# Side-chain replacements in a minibinder against an HMA domain-containing protein

The target is an HMA domain-containing protein from Bacteroidota.

Target sequence, possibly a single domain: MPVSIYKTNITSKVKIKKVKPLLDALLHNEKWNFDLDDCDKILRIDSSKNVNNSIVAALHNAGFKCEELF

Starting binder sequence: SNNYRGAPLYLKSASKQKDDDDDTKYGFILVAEDGTVLKMVVVEKKKKKMYKVYIQGEKQKDVKSVMVKDGKLIIKYKDGETMTIPPAQN

Predicted structure:
């Protein structure tokens, strides 16, 4: 099962709530989660290979930083 | 999160990126003995002198260092244990 991880600057649950609608719109049935204890504020997405550019673009357009780690 | 405890792993490919913020990122494609393909991501945090390792996005605990030597991927843990991942047969 492919998994993608992203470095972000999404530092709080409030910010997660702001981006949740964007992620849900792009990811329909795919699971995602944030690790806020990680210094890079990692977003993990299961089975996201075909949406990686859309994820990065959506978060950038919402004013957040997002970079896929490989 | 749980450290990897599955079937023996083999290294199929490796790639490297340097970031503007002094981090170095490594991507590894691993194959388990049962044929499962896994993605491992390593982030070297040079300013903090630490490594972060993710296997299938699961962060591995207590990693001291990661290196590639003679085609082998070697993960050293803070408790003195090592995991050695040999190259996959071509």
């Amino acid at each position: 099962m492919p998994v993608s991880i992203y470095k972000t600057n999404i530092t709080s649950k409030v910010k997660i709530k702001k981006v949740k609608p964007l992620l849900d719109a792009l990811l329909h049935n795919e699971k995602w989660n944030f690790d806020l204890d990680d210094c890079d504020k990692i977003l993990r997405i299961d089975s996201s290979k075909n949406v990686n550019n859309s994820i990065v673009a959506a978060l950038h357009n919402a004013g957040f930083k997002c970079e896929e780690l490989f | 999160s749980n450290n990897y405890r599955g079937a023996p792993l083999y290294l199929k490919s490796a790639s490297k990126q340097k970031d503007d913020d002094d981090d170095t990122k490594y991507g590894f494609i691993l194959v388990a003995e049962d044929g499962t393909v896994l993605k491992m991501v390593v982030v070297e945090k040079k300013k903090k002198k630490m490594y972060k390792v993710y296997i299938q996005g699961e962060k591995q605990k207590d990693v001291k260092s990661v290196m590639v030597k003679d085609g082998k991927l070697i993960i050293k843990y803070k408790d003195g244990e090592t995991m050695t991942i040999p190259p996959a047969q071509n």

All structures and binding effects here are model predictions, and experiments might show otherwise.

## The binder's strands and neighboring loops

Q17->W, in the binder's first strand, is predicted to weaken binding sharply. The glutamine rests against F70, the last residue of the target chain. With tryptophan there is no reliably modelled complex, so it is only an inference that the large ring fits poorly here.

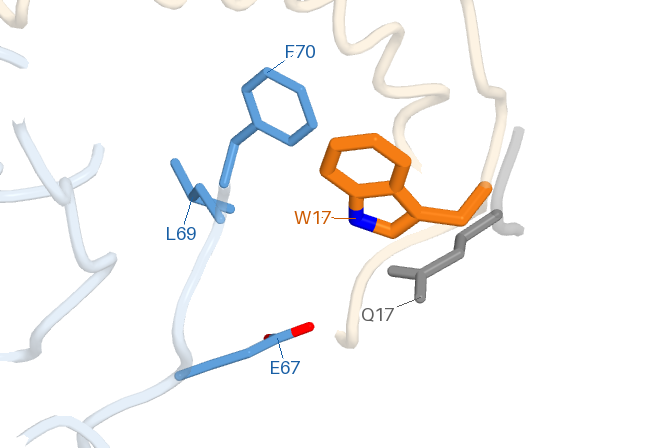
Q17->W near target E67, L69 and F70, with the old side chain in gray, the new in orange and target residues in blue. Throughout, dashed lines are the polar contacts of just the one model drawn; the text follows the consensus of the predictions, so the two can differ.

K45->R/E58->F, in strand 3 and a loop, is far inferior by the score to the starting design, which remains the incumbent. Binder K45 forms a salt bridge with target D40 while lying near the like-charged target K7, and binder E58 pairs with target R44. Phenylalanine cannot keep that second pairing, but the mutant has no dependable placement and neither replacement can be blamed alone.

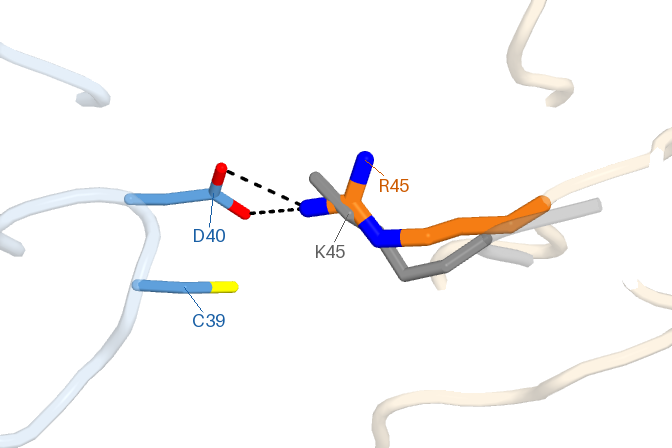
K45->R beside target C39 and D40.

For D19->F/Y26->H, in strands 1 and 2, the predicted effect is strongly negative. Binder D19 sits close to another acid, target E67, while binder Y26 only grazes target F70. Removing a repulsion might seem helpful, but the mutant's binding mode is unresolved, and the old contacts do not explain the loss.

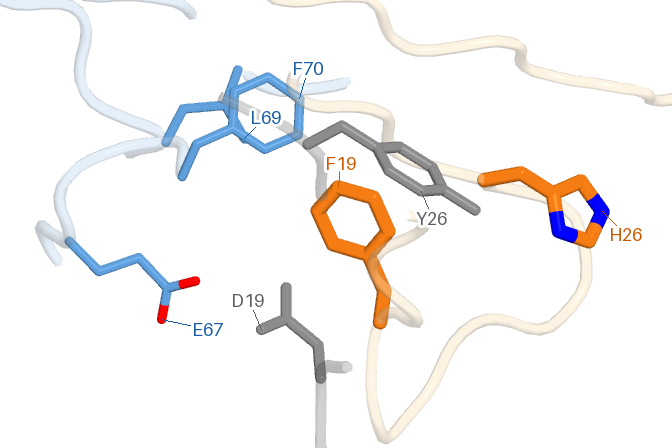
D19->F/Y26->H with target E67, L69 and F70.

Q17->K/V41->Y is predicted to be highly deleterious. Binder Q17 touches target F70, and V41, on strand 3, nestles against target I5 and L69. A tyrosine could crowd this hydrophobic patch, although no trustworthy complex emerges to show it and the two replacements are not separated.

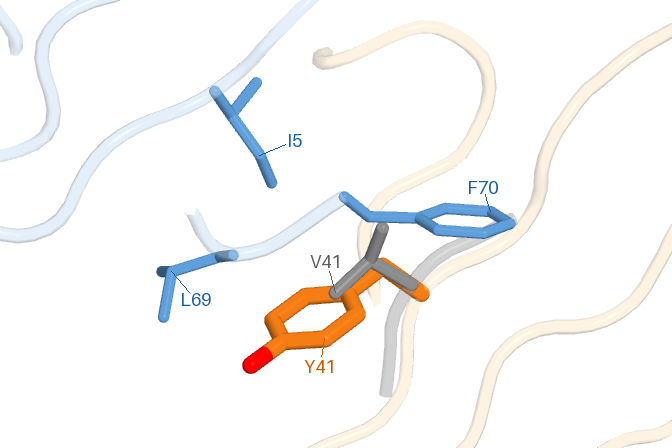
V41->Y among target I5, L69 and F70.

The loop replacement G57->S has a large negative predicted effect. The glycine lies just within reach of target V3, I5 and R44, whereas the serine mutant cannot be placed with confidence. The loop may need a backbone shape that favors glycine, or may lack room for a side chain.

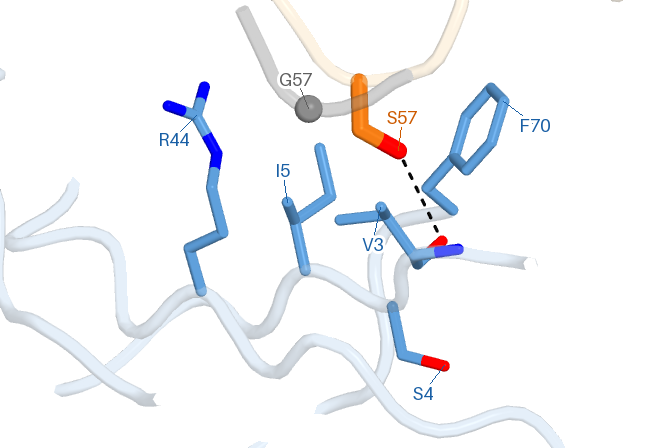
G57->S with target V3, S4, I5, R44 and F70.

## The target's C-terminal end and the patch around I5

K25->Q, on strand 2, is predicted to strengthen binding greatly. The lysine forms a salt bridge with target E67 and leans on target L69 and F70. Glutamine gives up the bridge, keeps the packing and adds a hydrogen bond to the F70 backbone. Binder S15 now reaches F70 too, and the backbone of binder D20 hydrogen-bonds to E67, though this brings two acids close. The neutral amide seems to seat the target's tail better, and this mutant becomes the incumbent.

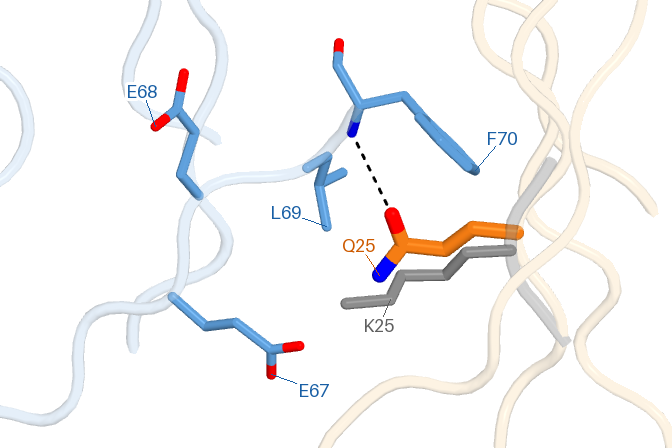
K25->Q alongside target E67, E68, L69 and F70.

On this background, Y54->F in strand 4 is predicted to be neutral. Both rings lie against target I5 and I42, but phenylalanine lacks the hydrogen bond to target D38. Binder K52 also shifts its packing from target C39 to D38. The hydroxyl appears dispensable, but with no gain the incumbent keeps Y54.

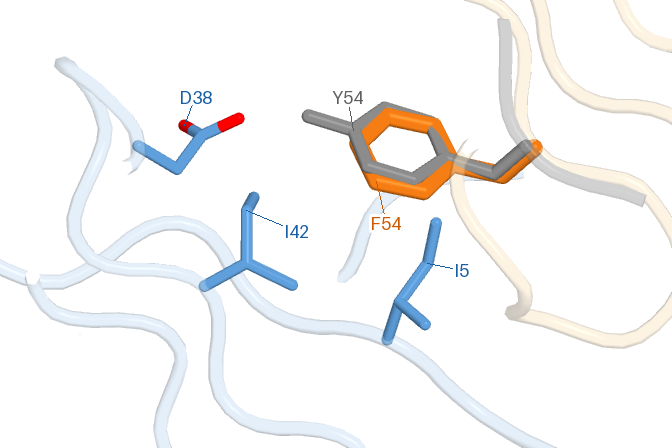
Y54->F with target I5, D38 and I42.

Q17->K/K76->V is superior by the score and becomes the incumbent, retaining Q25. Binder K17 lies against target F70 as the glutamine does, a contact that suits lysine's long aliphatic stem. Binder position 76, on strand 6, makes no lasting target contact with either side chain. The contacts do not explain the gain, and neither replacement can take sole credit.

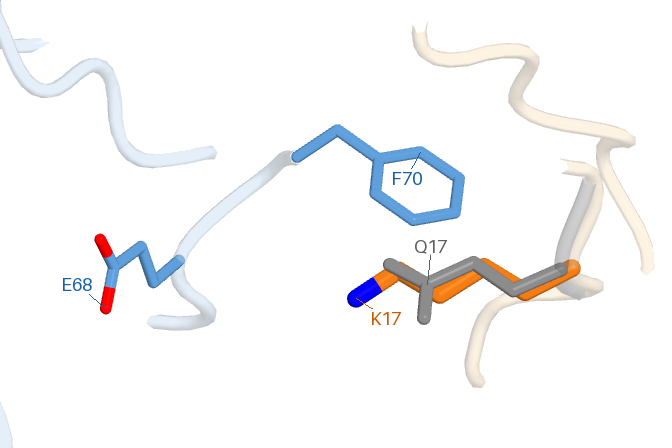
Q17->K near target E68 and F70.

P8->T/S15->A leaves predicted binding about the same and is not carried forward. Binder position 8, in a loop, has no persistent target partner before or after. On strand 1, A15 meets target F70 just as S15 does, suggesting that this contact needs no hydroxyl.

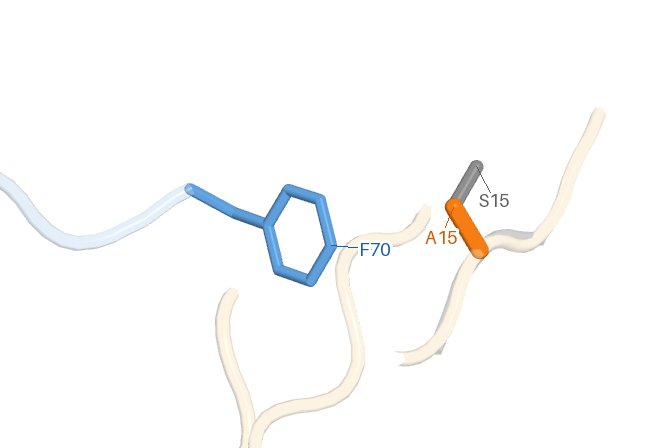
S15->A next to target F70.

S15->A/D20->S is about level with the incumbent by the score. Alanine again preserves the contact with target F70. In the binder's loop, S20 exchanges the aspartate's like-charge contact with target E67 for hydrogen bonds from both backbone and side chain. This apparently better chemistry brings no computed advantage, so the incumbent stands.

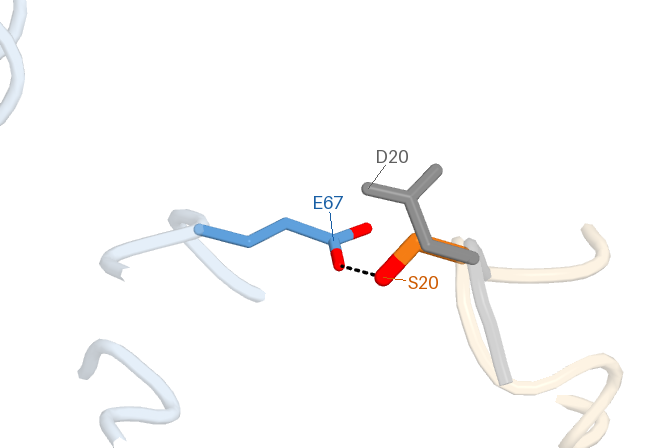
D20->S next to target E67.

Y54->F, now tried with K17 and V76 present, again has essentially no predicted effect and is set aside. Packing against target I5 and I42 survives, the hydrogen bond to target D38 disappears, and binder K52 makes the same shift from C39 to D38. Both backgrounds thus suggest that the hydroxyl adds little net benefit.

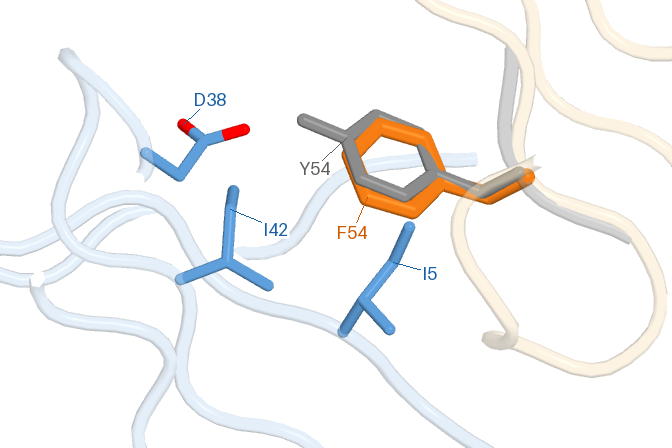
Y54->F beside target I5, D38 and I42.

K17->Y/Q56->R is predicted to weaken binding substantially. Binder Y17 keeps the contact with target F70 and adds a hydrogen bond to its backbone, while R56 retains the loop's backbone bond to target R44. However, binder Q25 loses both its packing against target L69 and its bond to the F70 backbone, and binder K39 loses its bond to the target V3 backbone. The tyrosine may disturb the network around the tail, though the arginine could also contribute.

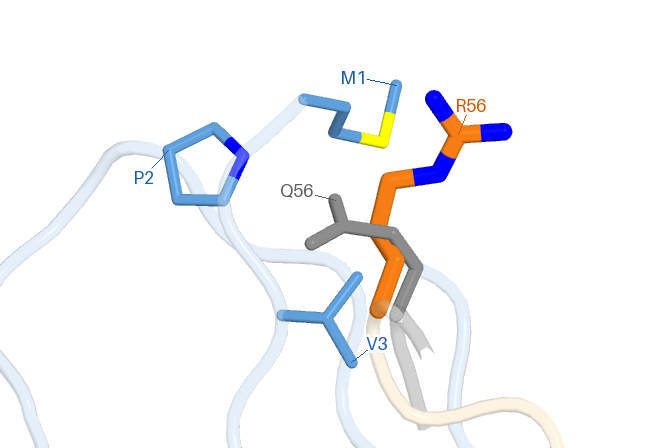
Q56->R near target M1, P2 and V3.

The predicted effect of D21->Y/Y54->R is strongly negative. In the binder's loop, Y21 still touches target K7 but cannot form the aspartate's salt bridge. Binder R54 stays against target I5 and I42 and pairs with target D35 and D38. Elsewhere, binder V41, Q56 and K59 gain contacts with target L69, M1 and D35, respectively. Meanwhile, binder K45 slips off target C39, and target R44 loses its bond to the binder's G57 backbone and its packing with E58. The new contacts apparently fail to offset the losses, which cannot be assigned to one replacement.

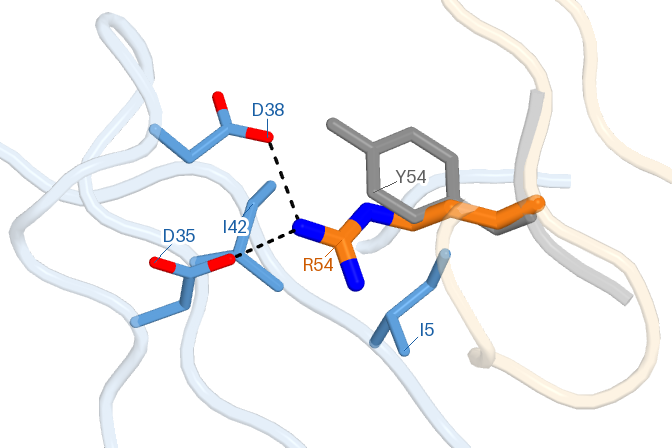
Y54->R with target I5, D35, D38 and I42.

## The scaffold around the contact surface

P8->T alone is far inferior to the incumbent by the score. The proline has no consistent contact with the target, yet the mutant yields no credible bound arrangement. Because the same replacement is neutral alongside S15->A, a simple need for proline does not fit, and the contacts leave the difference unexplained.

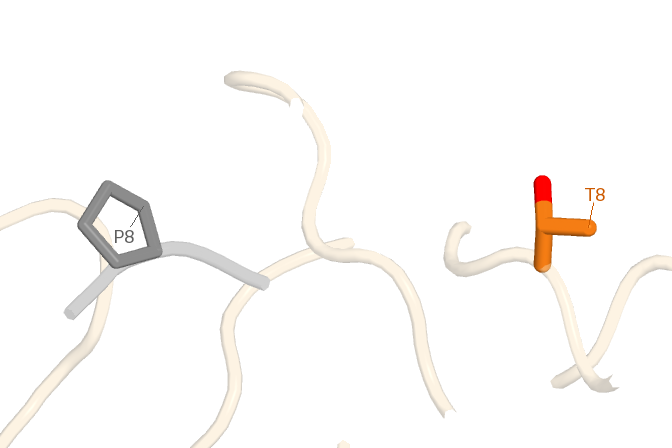
P8->T laid onto the earlier design's pose, with no target residue near enough to draw.

L73->V, on strand 6, is predicted to be severely deleterious. The leucine does not steadily engage the target, and the mutant's position on the target is uncertain. The shorter, beta-branched valine may disturb the binder's own packing, but the interface contacts offer no explanation.

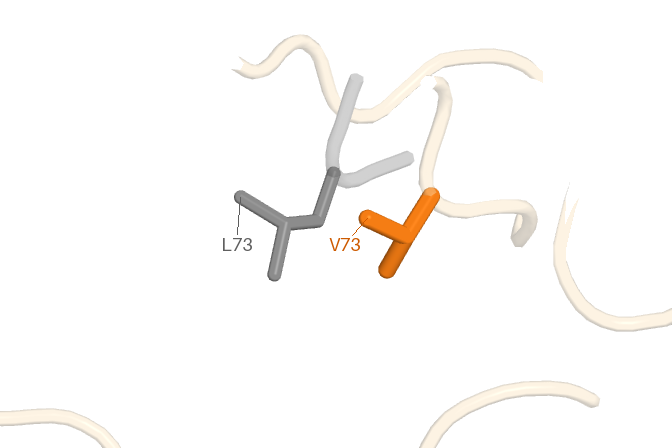
L73->V superimposed on the earlier design's pose, with no target residue in drawing range.

M67->I, on strand 5, is predicted to be neutral and is not kept. Neither side chain holds a contact with the target, and the binder seems to tolerate this exchange of hydrophobic residues.

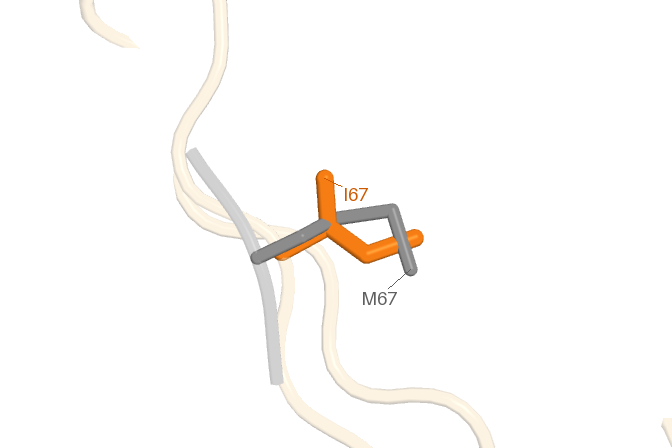
M67->I, with no target residue close enough to show.

## The whole interface

The best design carries Q17->K/K25->Q/K76->V. It is far superior to the start by the score, and its interface is predicted with confidence.

Final binder sequence: SNNYRGAPLYLKSASKKKDDDDDTQYGFILVAEDGTVLKMVVVEKKKKKMYKVYIQGEKQKDVKSVMVKDGKLIIVYKDGETMTIPPAQN

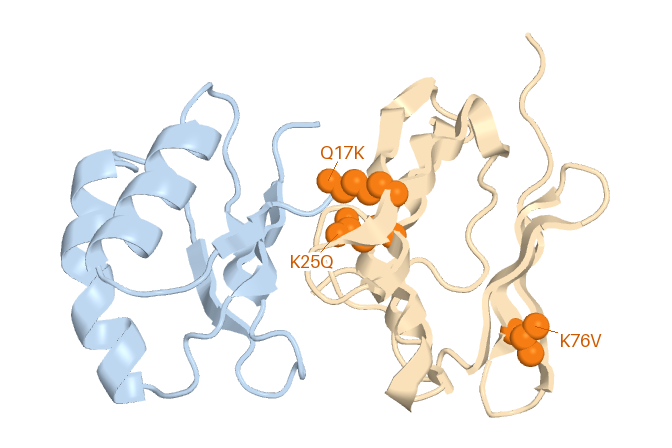
The final complex, with the target in pale blue, the binder in pale orange and side chains that differ from the start as orange spheres.

At the target's C-terminal end, the predictions favor close packing combined with hydrogen bonds to the backbone. The clearest preference is glutamine over lysine at binder position 25, even at the cost of a salt bridge. Target F70 is also met by a small residue at binder position 15, by K17, and by K39, which bonds to the backbone of target V3 and F70. A compact V41 and a tyrosine or phenylalanine at binder position 54 together cover target I5, I42 and F70.

Around this patch, the favored design matches charges. Binder D19, D21 and D23 pair with target K7, binder K45, K52 and K59 engage the acidic loop bearing target D38 and D40, and binder E58 pairs with target R44. None of these charges is tested alone.

The predictions also favor keeping binder G57 and L73, and avoiding tryptophan at 17 or P8->T by itself. New aromatic rings at binder positions 19, 21, 41 and 58, and tyrosine at 17, all accompany large predicted losses, though each comes with a second replacement. An added hydrogen bond or salt bridge does not reliably improve predicted binding, especially when existing contacts with the target's tail or R44 give way.